Scientist: What surface does the binder cover on our target, the arginine repressor from a Planctomycetota bacterium?

Colleague: A largely hydrophobic stretch of beta strands and the loops beside them. Every structure and outcome we discuss is computed rather than measured.

Scientist: The target sequence is: MSGRVRRQQVIAEILSRRPVASQEDLRACLHDRGIGVTQATLSRDLREIGALKTMRGYQLPSENGAGALGGTNGTPKPSPLSRALAGFVTSVEPAGNIIVLHTGPGHAQLVALEIDRAGMSGVVGCLAGDDTVFLAVTAIPRAREITREMRRMAELIDPSGAPR

The starting design, a helical minibinder of 92 residues, is: SFEEIASRFQRELQRMSPQRQEKFLDFFFKLARISGEHPEEVDRLEDKLDRLFEEGKVGSEEFRRAFARLLELIARSQGEELLELILRLLSN

In silico complex, binder last:
């Protein structure tokens, strides 16, 4: 078991007991357990384990029931992600475990922000340039599913599922 | 070479805010972990690159060499063409 996995397990244990107000507080909790981390490493760890920053501090969503943040159904109501995809994304293309989204100039950062906020299962990373967003996805079949979903949300395919 | 590719990524990285630099590194660490190969080496590279980032040394030669090794690990599992694709799209 790598030090990263052990560290993330300790973070999850800490957050399972109570929310922690800040990353500085969490670094102190880790330090008390003999674990030193940089802020960049801690920020990445929190995202990898699915921790959320709320008004009460950092906390983990419950696995099944409470982990359904903002999503109770597949309602056709536009989410902020759906609006960003429809408004700014011009193409979505898979490349193995990577999904490439093209936007108009200057819009990639907004699109990437909405993807991060949506917390899509299987998306472990998001990188934005000026007009391009790259997603790292854990599995190729999941990347294909996400591509289809994003194309639909961006209105790049017919609602019947036929490519345009 | 991977050091040349890393130098090109490093130039893009130096044009970014620290927040974007952090997300840039995070993306590549995650990409390197997808194959499940060499997990201990990826962890060590992450620790080194994060330290250099926190010290403001993303433009250093030490950073470039560590990042080049990370890119090499990615290319072995996913192909060098992917790195060039990402770099071309980021450079536009």

Is the variant with L85M, I86F and L89F, all in helix 5, an upgrade or a downgrade for binding?

Colleague: A large predicted upgrade, and it becomes the incumbent, the design to beat. The start cannot be placed reliably on the target. Now binder Met85 rests against target Ala95, Ile98, Val100 and Phe134, binder Phe86 against Ile98 and Phe134, and binder Phe89 against Thr132 and Phe134. Flexible methionine and broad aromatic rings plausibly cover this nonpolar surface well, though the credit belongs to the mutations as a group.

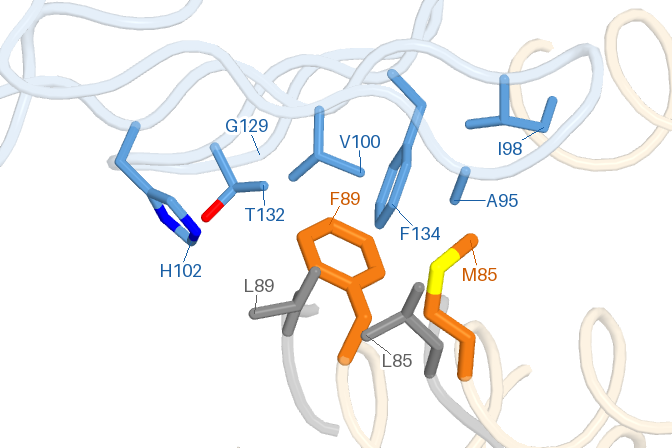
L89F and L85M near target Ile98, Val100, Thr132 and Phe134, with old side chains gray, new ones orange and target residues blue. Here and below, any dashes link polar atoms that lie close in one sampled model; the description keeps to bonds found in a majority of the models.

Scientist: Is the F89L variant, which restores the original leucine, a poorer binder than the incumbent?

Colleague: Yes, it is predicted to be poorer, so Phe89 stays. Leucine touches target Thr132 and Phe134 just as phenylalanine does, so the partners don't explain the difference. The ring may cover them more fully.

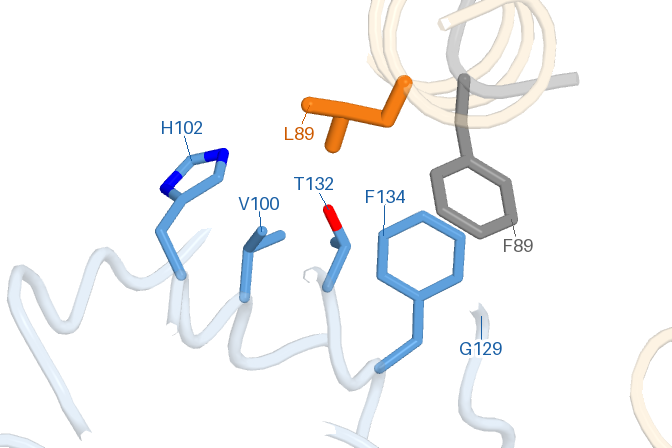
F89L near target Gly129, Thr132 and Phe134.

Scientist: Predict the consequence of F29Y, in helix 2, for target engagement.

Colleague: Probably no change, and the incumbent stands. Binder Phe29 leans on target Arg44, away from the strands, whereas tyrosine, with its added hydroxyl, finds no lasting partner. That contact seems to contribute little.

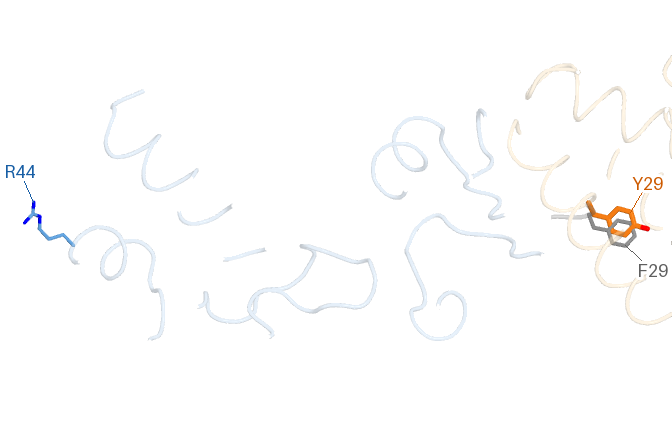
F29Y beside target Arg44.

Scientist: If we make E4A, in helix 1, do we lose affinity?

Colleague: No, we gain predicted affinity, and this variant becomes the incumbent. Neither glutamate nor alanine keeps in touch with the target, and binder Phe24 even loses its packing on target Leu127, so the contacts don't explain the gain. Alanine favors helices and might steady the binder's fold.

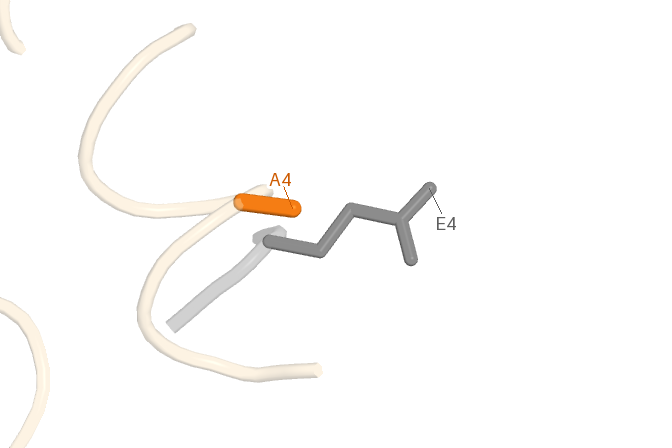
E4A, with no target residue close enough to draw.

Scientist: Does R20G, in helix 2, strengthen the binder's hold?

Colleague: No, predicted binding stays roughly where it was, so we keep Arg20. It only grazes target Gln109, Ala128 and Gly129, and glycine makes no stable contact. Binder Ile34 also leaves target Val124, and binder Glu54 loses a hydrogen bond to the backbone of target Gln39. These interactions appear dispensable.

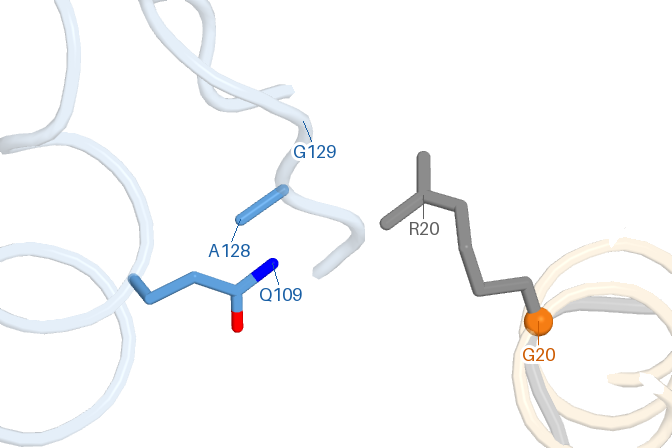
R20G near target Gln109, Ala128 and Gly129.

Scientist: With Ala4 now in place, is F89L an upgrade or a downgrade?

Colleague: A predicted downgrade, and it is set aside. Here binder Phe89 reaches target Gly129 as well as Thr132 and Phe134, while leucine misses Gly129. Binder Phe24 regains target Leu127, but binder Phe27 loses target Ile98, and binder Ile34 loses target Val124 and Thr138. Leucine may be too short to span this spot.

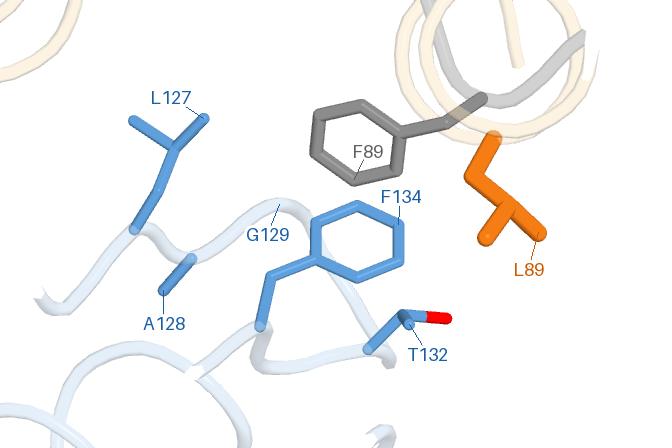
F89L among target Leu127, Gly129, Thr132 and Phe134.

Scientist: Is the F89M variant a poorer binder than the incumbent?

Colleague: No, it is modelled as equivalent, and Phe89 remains. Methionine keeps target Gly129 and Phe134, gives up Thr132 and adds Leu127 and Ala128. Binder Ile34 and Asp50 lose target Val124 and Thr38, respectively. I infer that nonpolar reach matters more here than aromaticity, since methionine can extend farther than leucine.

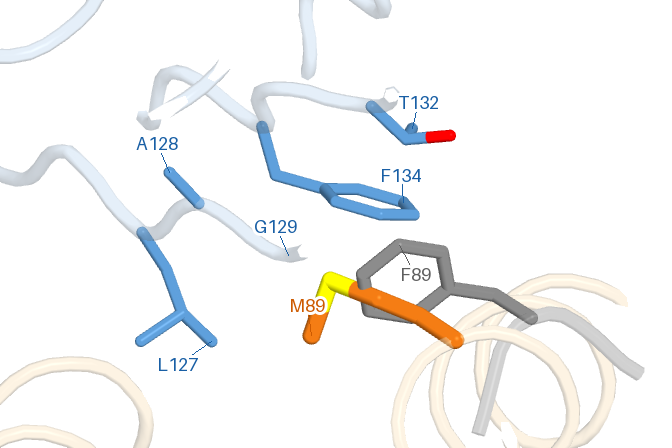
F89M among target Leu127, Ala128, Gly129, Thr132 and Phe134.

Scientist: Predict the consequence of F24V, K30R and F86L together.

Colleague: Probably weaker engagement, so none is kept. Binder Val24 packs against target Leu127, which Phe24 only brushes. Binder Arg30, like the lysine, touches target Val124 and hydrogen-bonds to its backbone, but still puts a positive charge near target Arg47. Binder Leu86 retains target Phe134 with a smaller side chain.

Elsewhere, binder Phe89 gains target Leu127, while binder Phe27, Met85 and Glu54 lose target Ile98, Val100 and a hydrogen bond to the Ala40 backbone, respectively. Packing on the strands may have thinned, but no single mutation can be blamed.

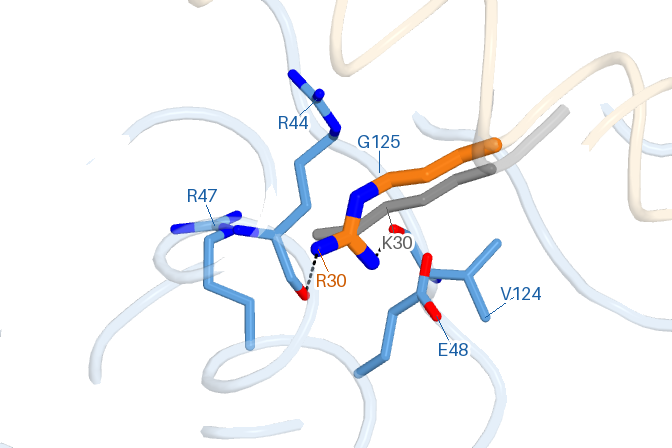
K30R near target Arg44, Arg47, Glu48 and Val124.

Scientist: If we make L82T, in helix 5, do we lose affinity?

Colleague: No, the prediction is that we gain it, and this is the new incumbent. Binder Leu82 presses against target Ile98, while the smaller threonine scarcely reaches it. Binder Met85 and Phe86 now pack on Ile98, although binder Phe27 lets go of it. Trimming one side chain may let its neighbors settle closer.

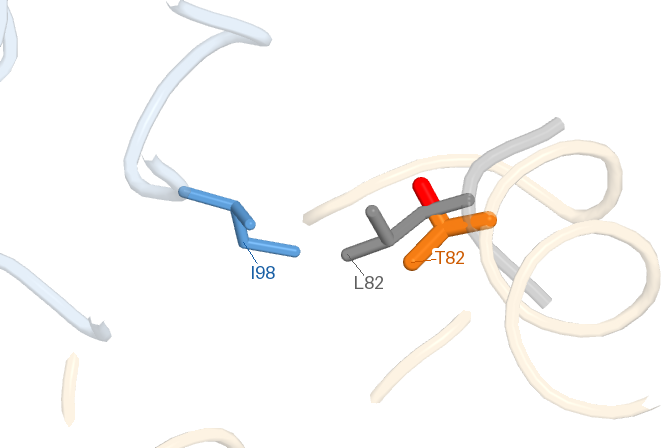
L82T beside target Ile98.

Scientist: Does I34L, in helix 2, strengthen the hold?

Colleague: No, predicted binding gets weaker, so Ile34 stays. It fits against target Asn97, Ala136 and Thr138, and leucine loses Ala136. The two side chains are equal in size, which suggests that shape matters: isoleucine branches nearer the backbone and may fill this spot better.

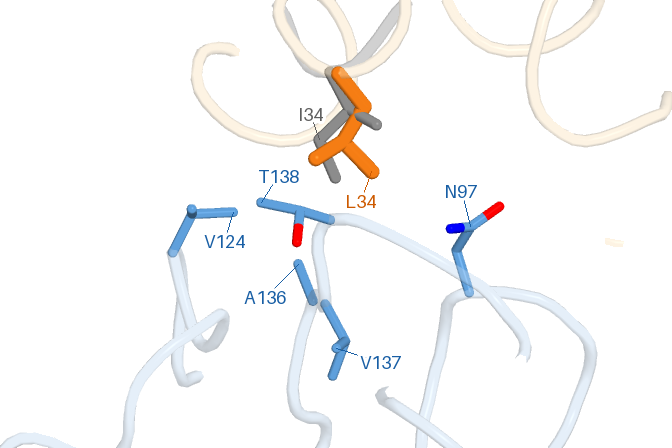
I34L among target Asn97, Ala136 and Thr138.

Scientist: Is F24V on its own an upgrade or a downgrade?

Colleague: Neither; it is a sideways move in the predictions, and Phe24 is retained. Valine again makes firmer contact with target Leu127 than the ring does, without evident benefit. That hints that the earlier triple variant's decline involves K30R, F86L or the combination, though the background has since changed.

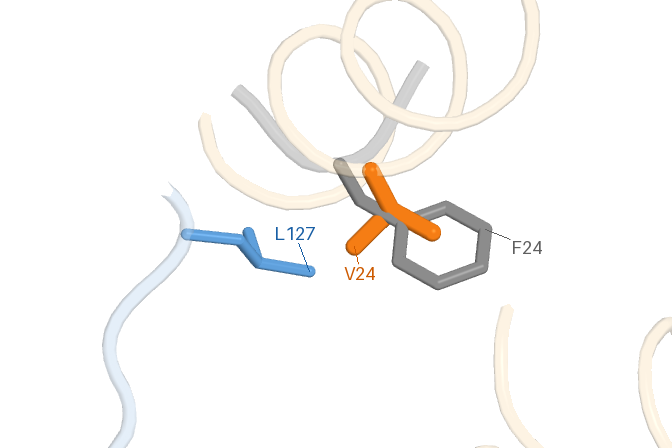
F24V beside target Leu127.

Scientist: Is the variant with F27L, D50M and F89W a poorer binder than the incumbent?

Colleague: Yes, far poorer in the predictions, and it is dropped. It has no reliable placement on the target, so I can't describe new contacts. In the incumbent, binder Phe27 in helix 2 lies across target Gly125, Cys126, Leu127, Phe134, Leu135 and Ala136. Binder Phe89 covers target Gly129, Thr132 and Phe134, while binder Asp50 in helix 3 has no regular partner. Shrinking one ring's position and enlarging the other could spoil the fit, but the effects can't be separated.

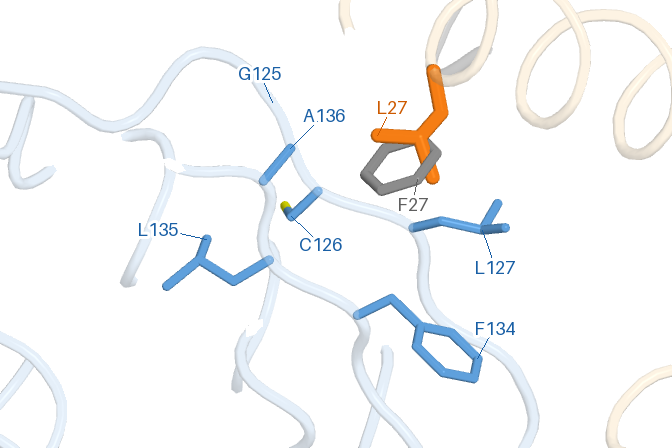
F27L with target Gly125, Cys126, Leu127, Phe134 and Ala136.

Scientist: Predict the consequence of combining F27I, L31W and Q78S.

Colleague: Probably much weaker engagement, so the incumbent stands. Again, no dependable binding arrangement emerges. The mutations remove the binder's Phe27 ring, put a bulky tryptophan where binder Leu31 meets target Ile98, and shorten binder Gln78 in helix 4, which touches and hydrogen-bonds to target Asn97. Any of these could contribute. Both variants lacking an aromatic at 27 fare very poorly, which is suggestive, but both carry other mutations.

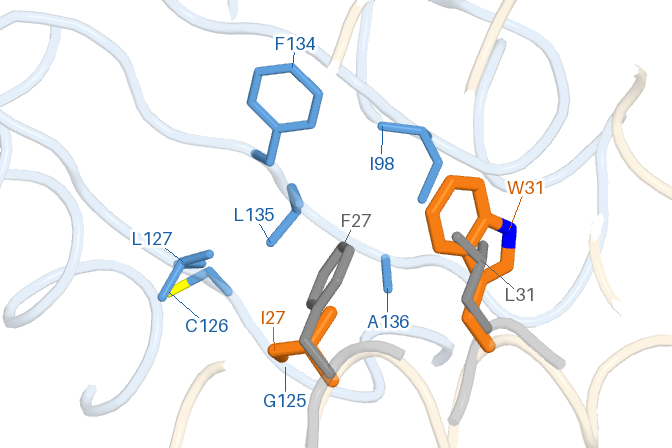
F27I and L31W with target Ile98, Gly125, Leu127, Phe134 and Ala136.

Scientist: If we make F27W alone, do we lose affinity?

Colleague: Yes, computed affinity falls, and Phe27 stays. Tryptophan covers the same target residues, Gly125 to Leu127 and Phe134 to Ala136, so no missing partner explains it. Glycine and alanine leave a shallow surface that suits a flat ring, but the larger indole may fit it less snugly.

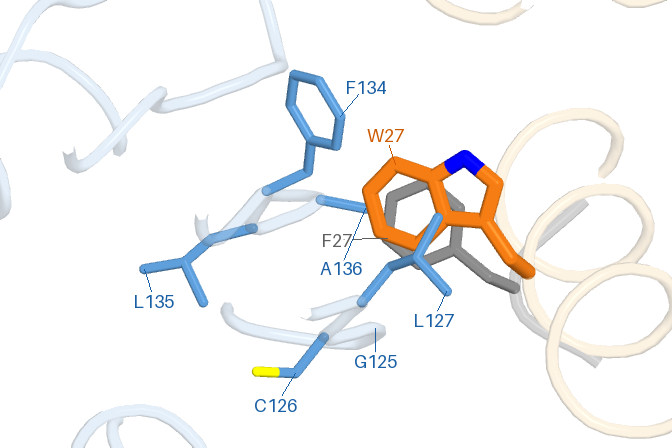
F27W over target Gly125, Cys126, Leu127, Phe134, Leu135 and Ala136.

Scientist: Does F89K strengthen the hold?

Colleague: No, binding is expected to weaken, and the mutation is discarded. Lysine keeps target Phe134 but loses Gly129 and Thr132. The binder shifts on the target, and its Met85 comes off target Ile98. Lysine is long, like methionine, but its charged tip is costly to bury, so length alone seems insufficient.

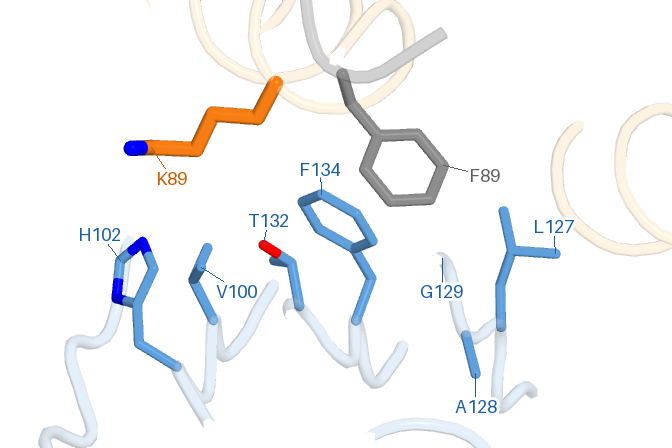
F89K near target Gly129, Thr132 and Phe134.

Scientist: Is M16Q, in the loop before helix 2, an upgrade or a downgrade?

Colleague: A predicted upgrade, and it becomes the incumbent. Neither methionine nor glutamine makes a persistent contact with the target, so the interface offers no explanation. A polar side chain might suit that loop better, but that is a guess.

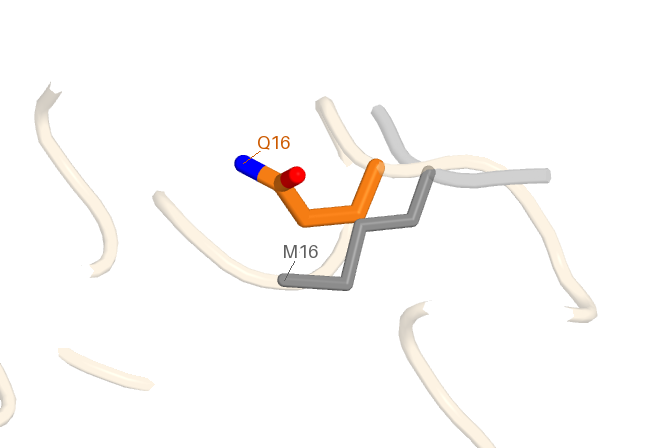
M16Q, with no target residue near enough to show.

Scientist: Which design comes out best overall?

Colleague: That one, carrying E4A, M16Q, L82T, L85M, I86F and L89F. It has a confidently modelled interface and is predicted to bind far better than the start. Its sequence is: SFEAIASRFQRELQRQSPQRQEKFLDFFFKLARISGEHPEEVDRLEDKLDRLFEEGKVGSEEFRRAFARLLELIARSQGEETLEMFLRFLSN

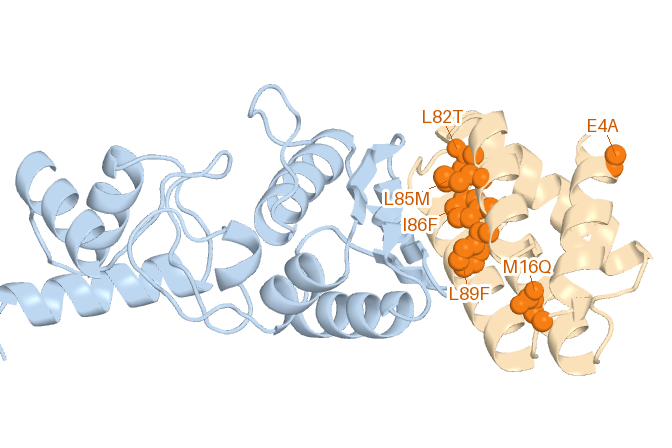
The whole final complex, with the target pale blue, the binder pale orange and side chains that differ from the start as orange spheres.

Scientist: So what does this target want from a binder?

Colleague: The predictions favor well-fitted nonpolar side chains on helices 2 and 5, spread around target Ile98, Leu127 and Phe134. On helix 2, binder Phe27 lies flat across the strands, Leu31 meets target Ile98, and Ile34 fits against target Asn97, Ala136 and Thr138. Position 24 accepts phenylalanine or valine beside target Leu127.

On helix 5, binder Met85 and Phe86 share target Ile98 and Phe134, apparently helped by the smaller threonine at 82. Position 89 favors a nonpolar side chain with reach, phenylalanine or methionine, extending from target Phe134 toward Gly129. Binder Gln78 adds hydrogen bonds to target Asn97, including its backbone. Neither Gln78, Leu31, Met85 nor Phe86 is varied alone, so their individual importance is less certain. Away from the interface, Ala4 and Gln16 are favored for reasons the contacts don't reveal.

The predictions argue against leucine or lysine at 89, leucine at 34 and tryptophan at 27. Swapping the Phe27 ring for leucine or isoleucine also looks risky, though that evidence comes only from combined mutations.